Q: How does a small protein grip a site that mixes strand backbone, which needs hydrogen-bond partners, with hydrophobic and charged side chains? That is the problem posed by this malectin domain-containing protein, and the starting point is a 69-residue minibinder.

Target, possibly one domain of the full protein: MRSYKIPTGLSAHTQPPGTGIAIISTGAKESSISFARNLVISGTNSEKAIASLPMDNALLKSHFPDHSGFVHVIPLKQGVYDISLVILNDYYVAKNPYPLPIFEIKAGETVYLGEVFLSSGKADSIYEINNQADRDLALVEAANPDLNKSDVTIRVIKP

Starting binder: GYEIFRKVREFTNAKGQVIKVFRSENSDPPRFYVEVWNAGQPATAYSKPNFTVDIDTEEELDAFIEKNR

Predicted starting complex, target first:
Amino acid sequence: MRSYKIPTGLSAHTQPPGTGIAIISTGAKESSISFARNLVISGTNSEKAIASLPMDNALLKSHFPDHSGFVHVIPLKQGVYDISLVILNDYYVAKNPYPLPIFEIKAGETVYLGEVFLSSGKADSIYEINNQADRDLALVEAANPDLNKSDVTIRVIKP
Amino acid sequence: GYEIFRKVREFTNAKGQVIKVFRSENSDPPRFYVEVWNAGQPATAYSKPNFTVDIDTEEELDAFIEKNR
Repeated sequence: MRSYKIPTGLSAHTQPPGTGIAIISTGAKESSISFARNLVISGTNSEKAIASLPMDNALLKSHFPDHSGFVHVIPLKQGVYDISLVILNDYYVAKNPYPLPIFEIKAGETVYLGEVFLSSGKADSIYEINNQADRDLALVEAANPDLNKSDVTIRVIKP
Repeated sequence: GYEIFRKVREFTNAKGQVIKVFRSENSDPPRFYVEVWNAGQPATAYSKPNFTVDIDTEEELDAFIEKNR
């Protein structure tokens, strides 16, 4: 299994002008090799992904002992973004909802966006967006001891 | 959520477009979702097709494929 590491060296005082930090986790009840999925972040009017985040890839070492999942820390310019789900198997496609769920990043903020969790198998293509801030921020703090949890805004994405 | 479709056909048409036809996994009757990719467009996990078409029946699908062969 390959390591997927939480970025280190985060500080509220080192963010570039016009940039915020997004914290989001992904996960699934079961990991997958042949049906692995990523969460894609794009600007709301952009055809190009800014980030593609693993959710259930069995070839990556999960951050959690009890499921496939990963905590992501992403510097983003201030703005409005959407999320969509992509299947990394050429034999399938995910038709995402309309409108796509969105979130906003404000300059200078660190925001927790929630957990995007695949609670069902392949046949029931359902995900949840949950508040797992205590769990997820503990992992971020372990990788970034200077991060003050009280400085993180909790703003979970509405599905 | 989102809806998963399984690919049942893929071909390159006379214009050089790649046509990918997907069938719904969990609906009865099945529905179809078609992606049309431009000629020479790189197929990456993060690219988007030129356009997509929702198709409700096999008859409509057959007509679409014939028109775009």

A: The binder's first strand pairs its backbone with target Y91, V93 and K95, while a binder loop reaches target E47 and S52. Every verdict on binding here, like every structure, comes from a computed model of the interface and not from measurement. Each design is built on and compared with the template, the best binder so far.

Q: What does K7E do in the binder's first strand?

A: It is predicted to be damaging. Binder K7 forms a salt bridge with target D90, hydrogen-bonds to its backbone and rests against target Y91. The variant has no reliable pose, but a glutamate would plausibly repel that aspartate.

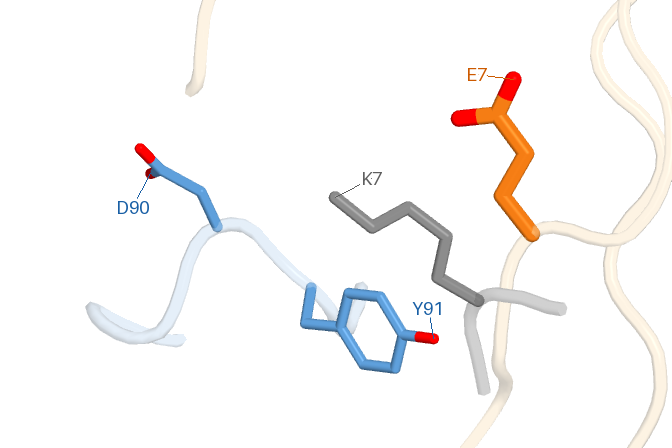
K7E beside target D90 and Y91, with the old side chain gray, the new one orange and target residues blue. Dashes in these pictures mark polar contacts in a single prediction; the discussion ignores those that don't recur across predictions.

Q: And K48Y, in the loop?

A: This design is predicted to bind about as well, so the template stays. The lysine lies against target E47, whereas the tyrosine meets target I50, A51 and S52 in a shifted pose. Elsewhere, binder F51 gains target K48 while binder I4 loses target I87 and Y92, so gains and losses may cancel.

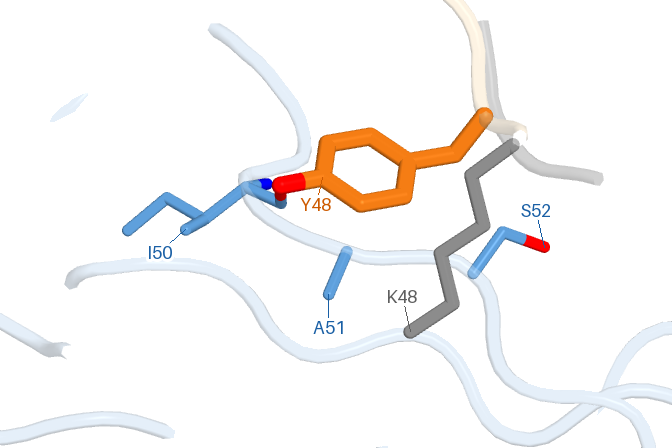
K48Y near target I50, A51 and S52, with the old binder laid onto the new pose.

Q: What about I4Q with Y46T?

A: The pair is predicted to bind worse. Binder I4 sits among target F35, I87 and Y92, and binder Y46 touches target S52. A polar glutamine probably suits that hydrophobic patch poorly, but the new placement is uncertain and either change could be responsible.

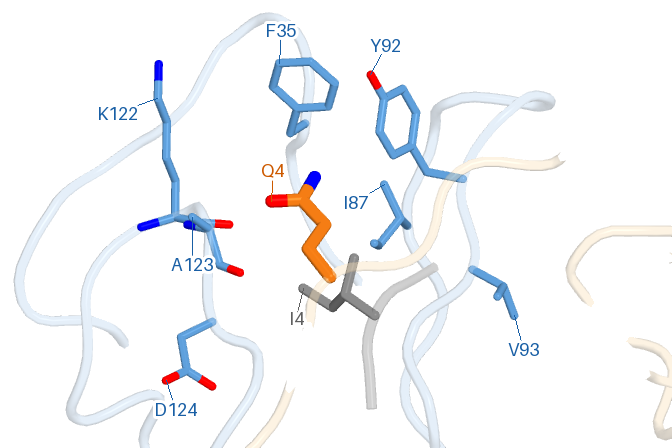
I4Q among target residues including F35, I87 and Y92.

Q: How does K7F fare?

A: It is predicted to be tolerated, with no gain, and is not kept. Phenylalanine retains the backbone hydrogen bond and packing with target Y91. Target D90 loses its salt bridges to binder K7 and K20, but also the nearby like charge of binder E10. A positive charge at binder position 7 therefore seems dispensable.

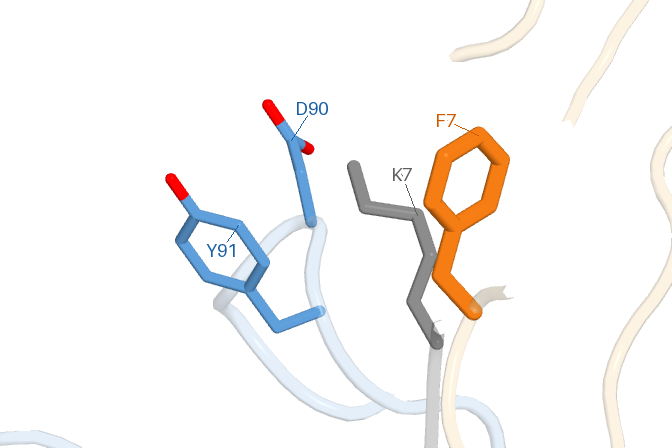
K7F next to target D90 and Y91.

Q: What comes of A45P?

A: The design is predicted to bind better and becomes the template. Binder A45 only grazes target V86 and L88, while proline settles against L88. Its ring offers more nonpolar surface to the leucine and may also stiffen the binder loop.

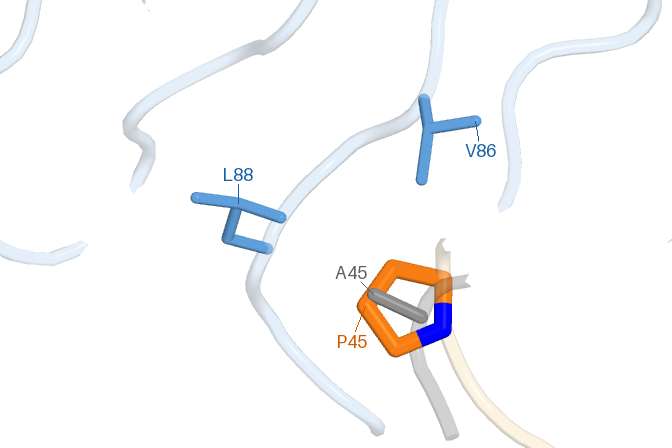
A45P beside target V86 and L88.

Q: And E3K together with N50Y?

A: That combination is predicted to be damaging. Binder E3 pairs with target K95 through the backbone, and binder N50 hardly reaches target E47. Placing a lysine near another lysine could be unfavorable, though with two changes and no dependable pose this is conjecture.

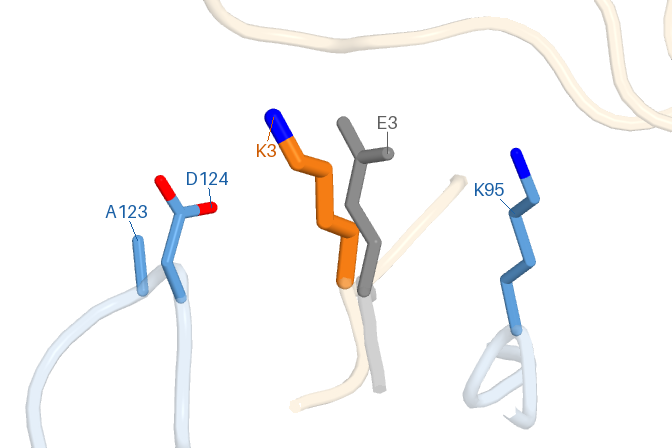
E3K near target K95, A123 and D124.

Q: What happens with G1Y and K48S?

A: This design is predicted to bind worse. Binder G1 makes little contact, but in the current template binder K48 has a backbone hydrogen bond with target E47 and a salt bridge with target D82. Serine cannot supply that charge, which may matter, as may the added bulk at position 1. The new contacts are unresolved.

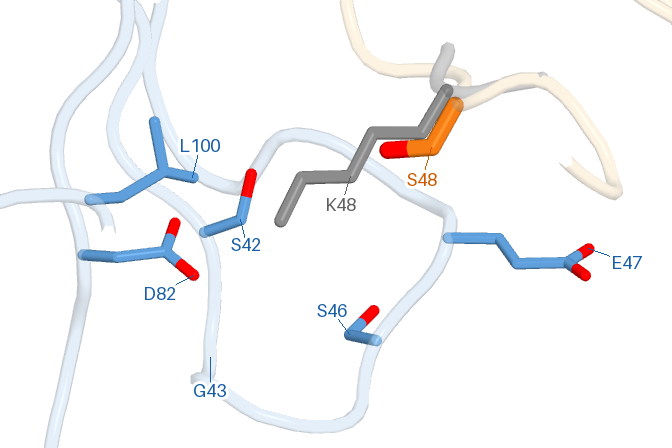
K48S near target E47 and D82, with the variant laid onto the template's pose.

Q: How about F5A with D54E?

A: They are predicted to be severely damaging. Both original residues attend to target K95: binder F5 lies against it, besides pairing with the backbone of target V93, and binder D54 forms a salt bridge to it. Alanine removes the ring and glutamate lengthens the acid's reach, so both holds on the lysine may suffer. No trustworthy pose emerges to confirm this.

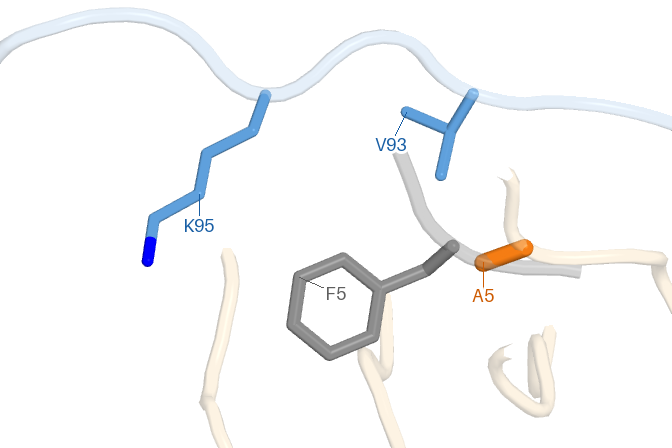
F5A beside target V93 and K95.

Q: What does Y2M do?

A: On this template it is predicted to bind far worse. Binder Y2 hydrogen-bonds to target R37 and S125 and nestles among target L85, A94, L118 and Y127. Methionine lacks both hydroxyl and ring, which this template may depend on, but the variant cannot be placed with confidence.

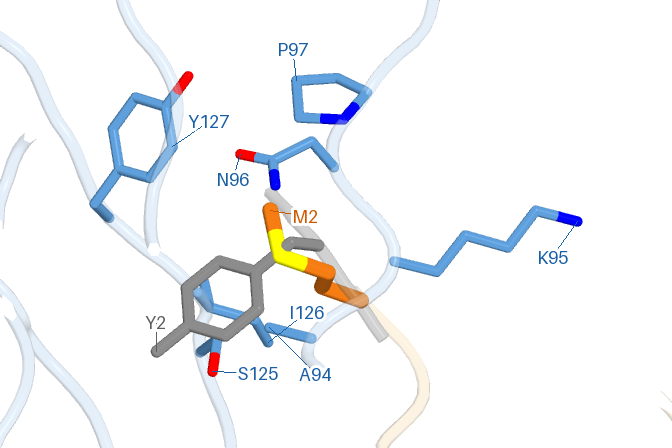
Y2M among target residues including A94, S125 and Y127.

Q: And F22Y, E25T and Y46D at once?

A: The trio is predicted to be damaging. Binder F22 covers target Y92 and V93, binder E25 merely brushes Y92, and binder Y46 touches target S52 and bonds to the backbone of target A49. An added hydroxyl or a shortened loop side chain could disturb these contacts, but without a credible pose the cause stays open.

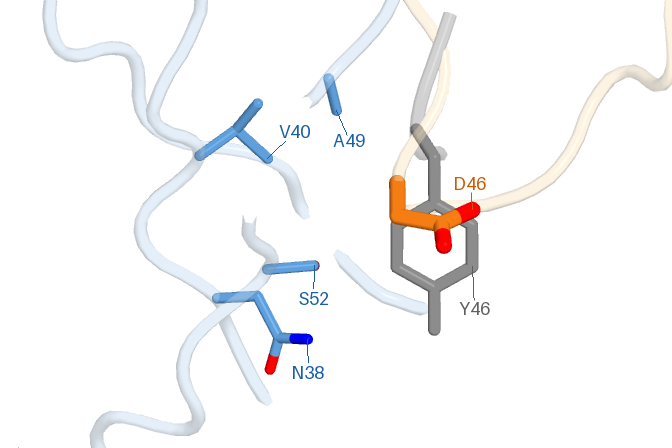
Y46D near target N38, V40, A49 and S52.

Q: What about Y2Q with F22L?

A: This design is predicted to bind much worse. Both changes remove an aromatic ring, one from beside target L85 and Y127, the other from target Y92 and V93. Lost packing is a reasonable guess, although where the replacements sit is unclear.

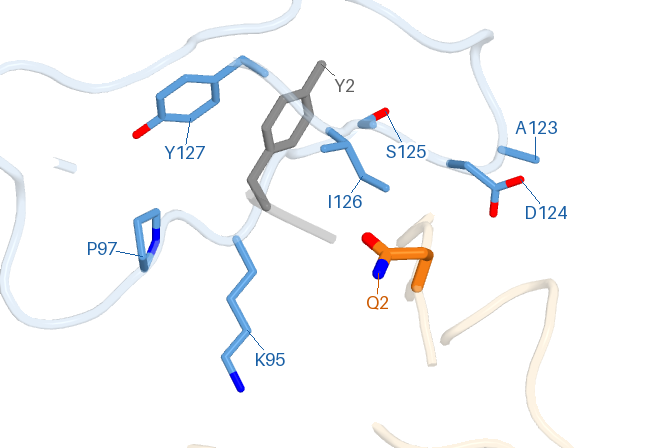
Y2Q near target K95, S125 and Y127, with the variant laid onto the template's pose.

Q: How do E35H and Y46E fare?

A: Together they are predicted to be advantageous, and both enter the template. Binder E35 scarcely meets target V93, whereas histidine rests on it. Binder E46 gives up the backbone bond to target A49 but hydrogen-bonds to target S52 and contacts target L88, plausibly using its polar tip and nonpolar stem. Binder K7 also gains packing against target D90. Neither change can be credited alone.

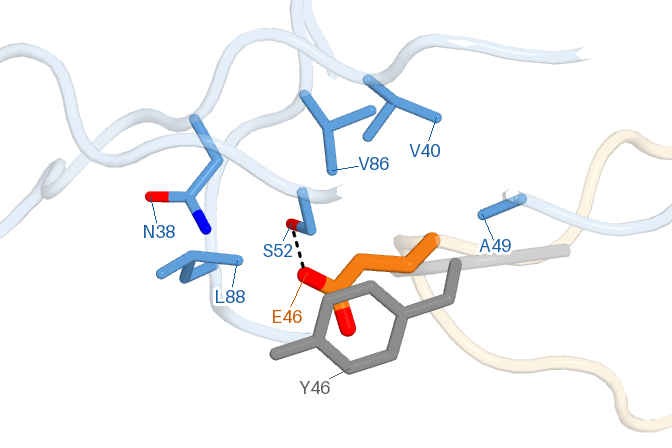
Y46E among target residues including A49, S52 and L88.

Q: And I4N with F22L?

A: The result is predicted to bind far worse, and its pose is unreliable. Asparagine puts a short polar group where isoleucine contacts target F35, I87 and Y92, while leucine replaces the ring over target Y92 and V93. This again suggests that binder position 4 prefers a hydrophobic residue, though F22L also appears in another poorly faring design.

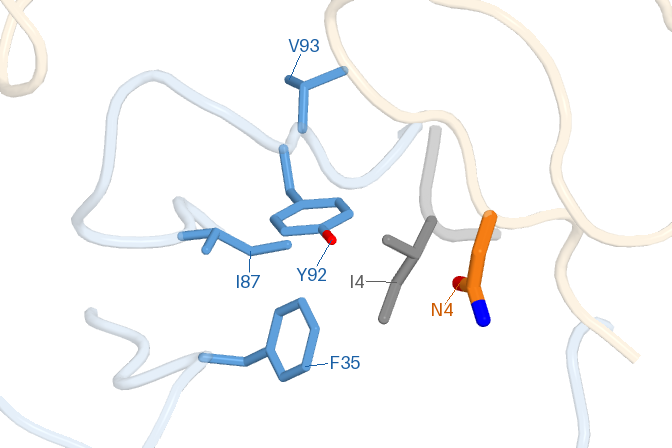
I4N near target F35, I87, Y92 and V93, with the variant laid onto the template's pose.

Q: What comes of Y2Q with F5V?

A: These changes are predicted to be highly damaging. In this template, binder Y2 hydrogen-bonds to target R37 and touches target L85 and A94, while binder F5 leans on target K95. Stripping both rings probably leaves the first strand with too little packing, though the model offers no firm arrangement.

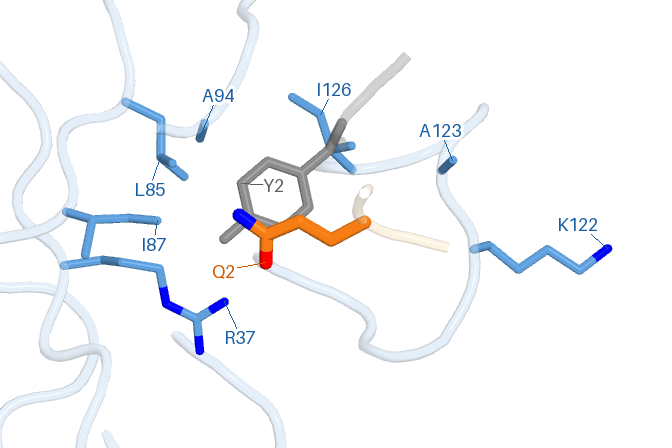
Y2Q near target R37, L85 and A94, with the variant laid onto the template's pose.

Q: What about E3D and S47E?

A: They are predicted to be tolerated, leaving binding about level and the template as it is. Binder D3 keeps the backbone bond with target K95, which needs no particular side chain. At binder position 47, slight contact with target E47 gives way to packing against target K48. Binder I4 gains target A123, but binder R31 comes near the like charge of target K95, perhaps offsetting any benefit.

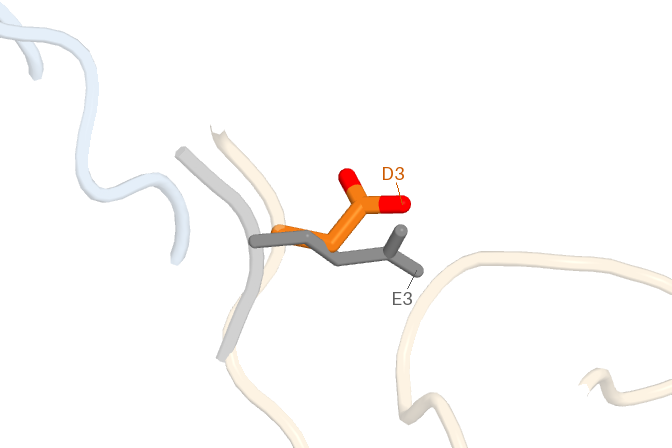
E3D, with no target residue close enough to be drawn.

Q: How does Y2M with S47N turn out?

A: The design is predicted to bind better and takes over as template. Methionine loses the hydrogen bond to target R37 but lies along target L85, K95, N96, P97 and Y127, and pairs its backbone with target S125. Binder N47 hydrogen-bonds to the backbone of target A49, where serine made little contact, and binder I4 gains target A94. Since Y2M alone is predicted to be very damaging on the earlier template, its effect seems to depend on S47N, on E35H and Y46E, or on some combination.

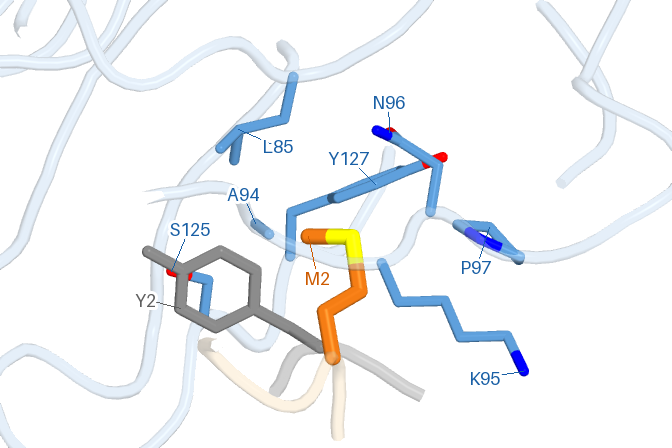
Y2M among target residues including L85, P97, S125 and Y127.

Q: And K7L, E25I and N38K together?

A: The set is predicted to be advantageous and is carried forward. Binder L7 keeps the backbone bond and packing with target Y91. As with K7F, target D90 loses both its salt bridges and the nearby charge of binder E10. Binder positions 25 and 38, previously almost idle, now take part: I25 rests on target A123, and K38 forms a salt bridge with target E47, which also gains a hydrogen bond from binder Q41. These added contacts may supply the gain, but the changes are not separated.

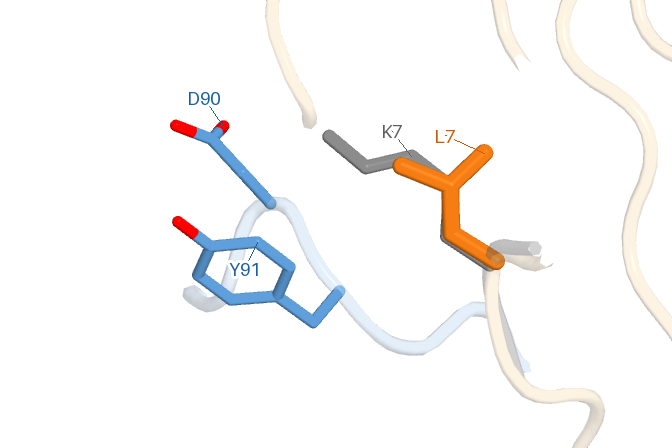
K7L beside target D90 and Y91.

Q: Which design is best overall?

A: This last one, which is predicted to bind far better than the start and has a confidently modelled interface. It carries Y2M, K7L, E25I, E35H, N38K, A45P, Y46E and S47N.

Final binder: GMEIFRLVREFTNAKGQVIKVFRSINSDPPRFYVHVWKAGQPATPENKPNFTVDIDTEEELDAFIEKNR

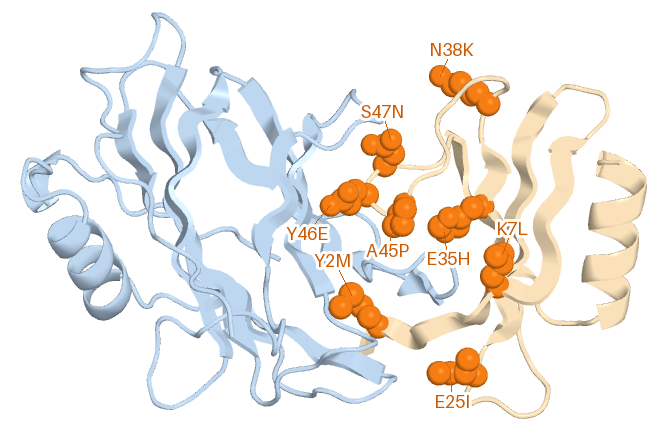
The whole final complex, with the target pale blue, the binder pale orange and side chains that differ from the start as orange spheres.

Q: So what does this target want from a binder?

A: The predictions favor a first strand whose backbone pairs with target Y91, V93, K95, A123 and S125, supported by hydrophobic side chains. On the binder, that means isoleucine at 4, phenylalanine at 5, and tyrosine or methionine at 2 depending on context, while 7 accepts lysine, phenylalanine or leucine. Binder F22, Y33 and H35 cover target V93, and binder D54 answers the charge of target K95.

In the binder's loops, they favor proline at 45 against target L88, the only gain traced to a single change. They also favor hydrogen-bonding side chains at 46 and 47 for target S52 and A49, and lysines at 38 and 48 facing target E47 and D82. They disfavor glutamate at binder position 7, beside target D90. Less certainly, because those changes come in groups, they argue against polar residues at 4, glutamine at 2, and removing the rings at 5 and 22.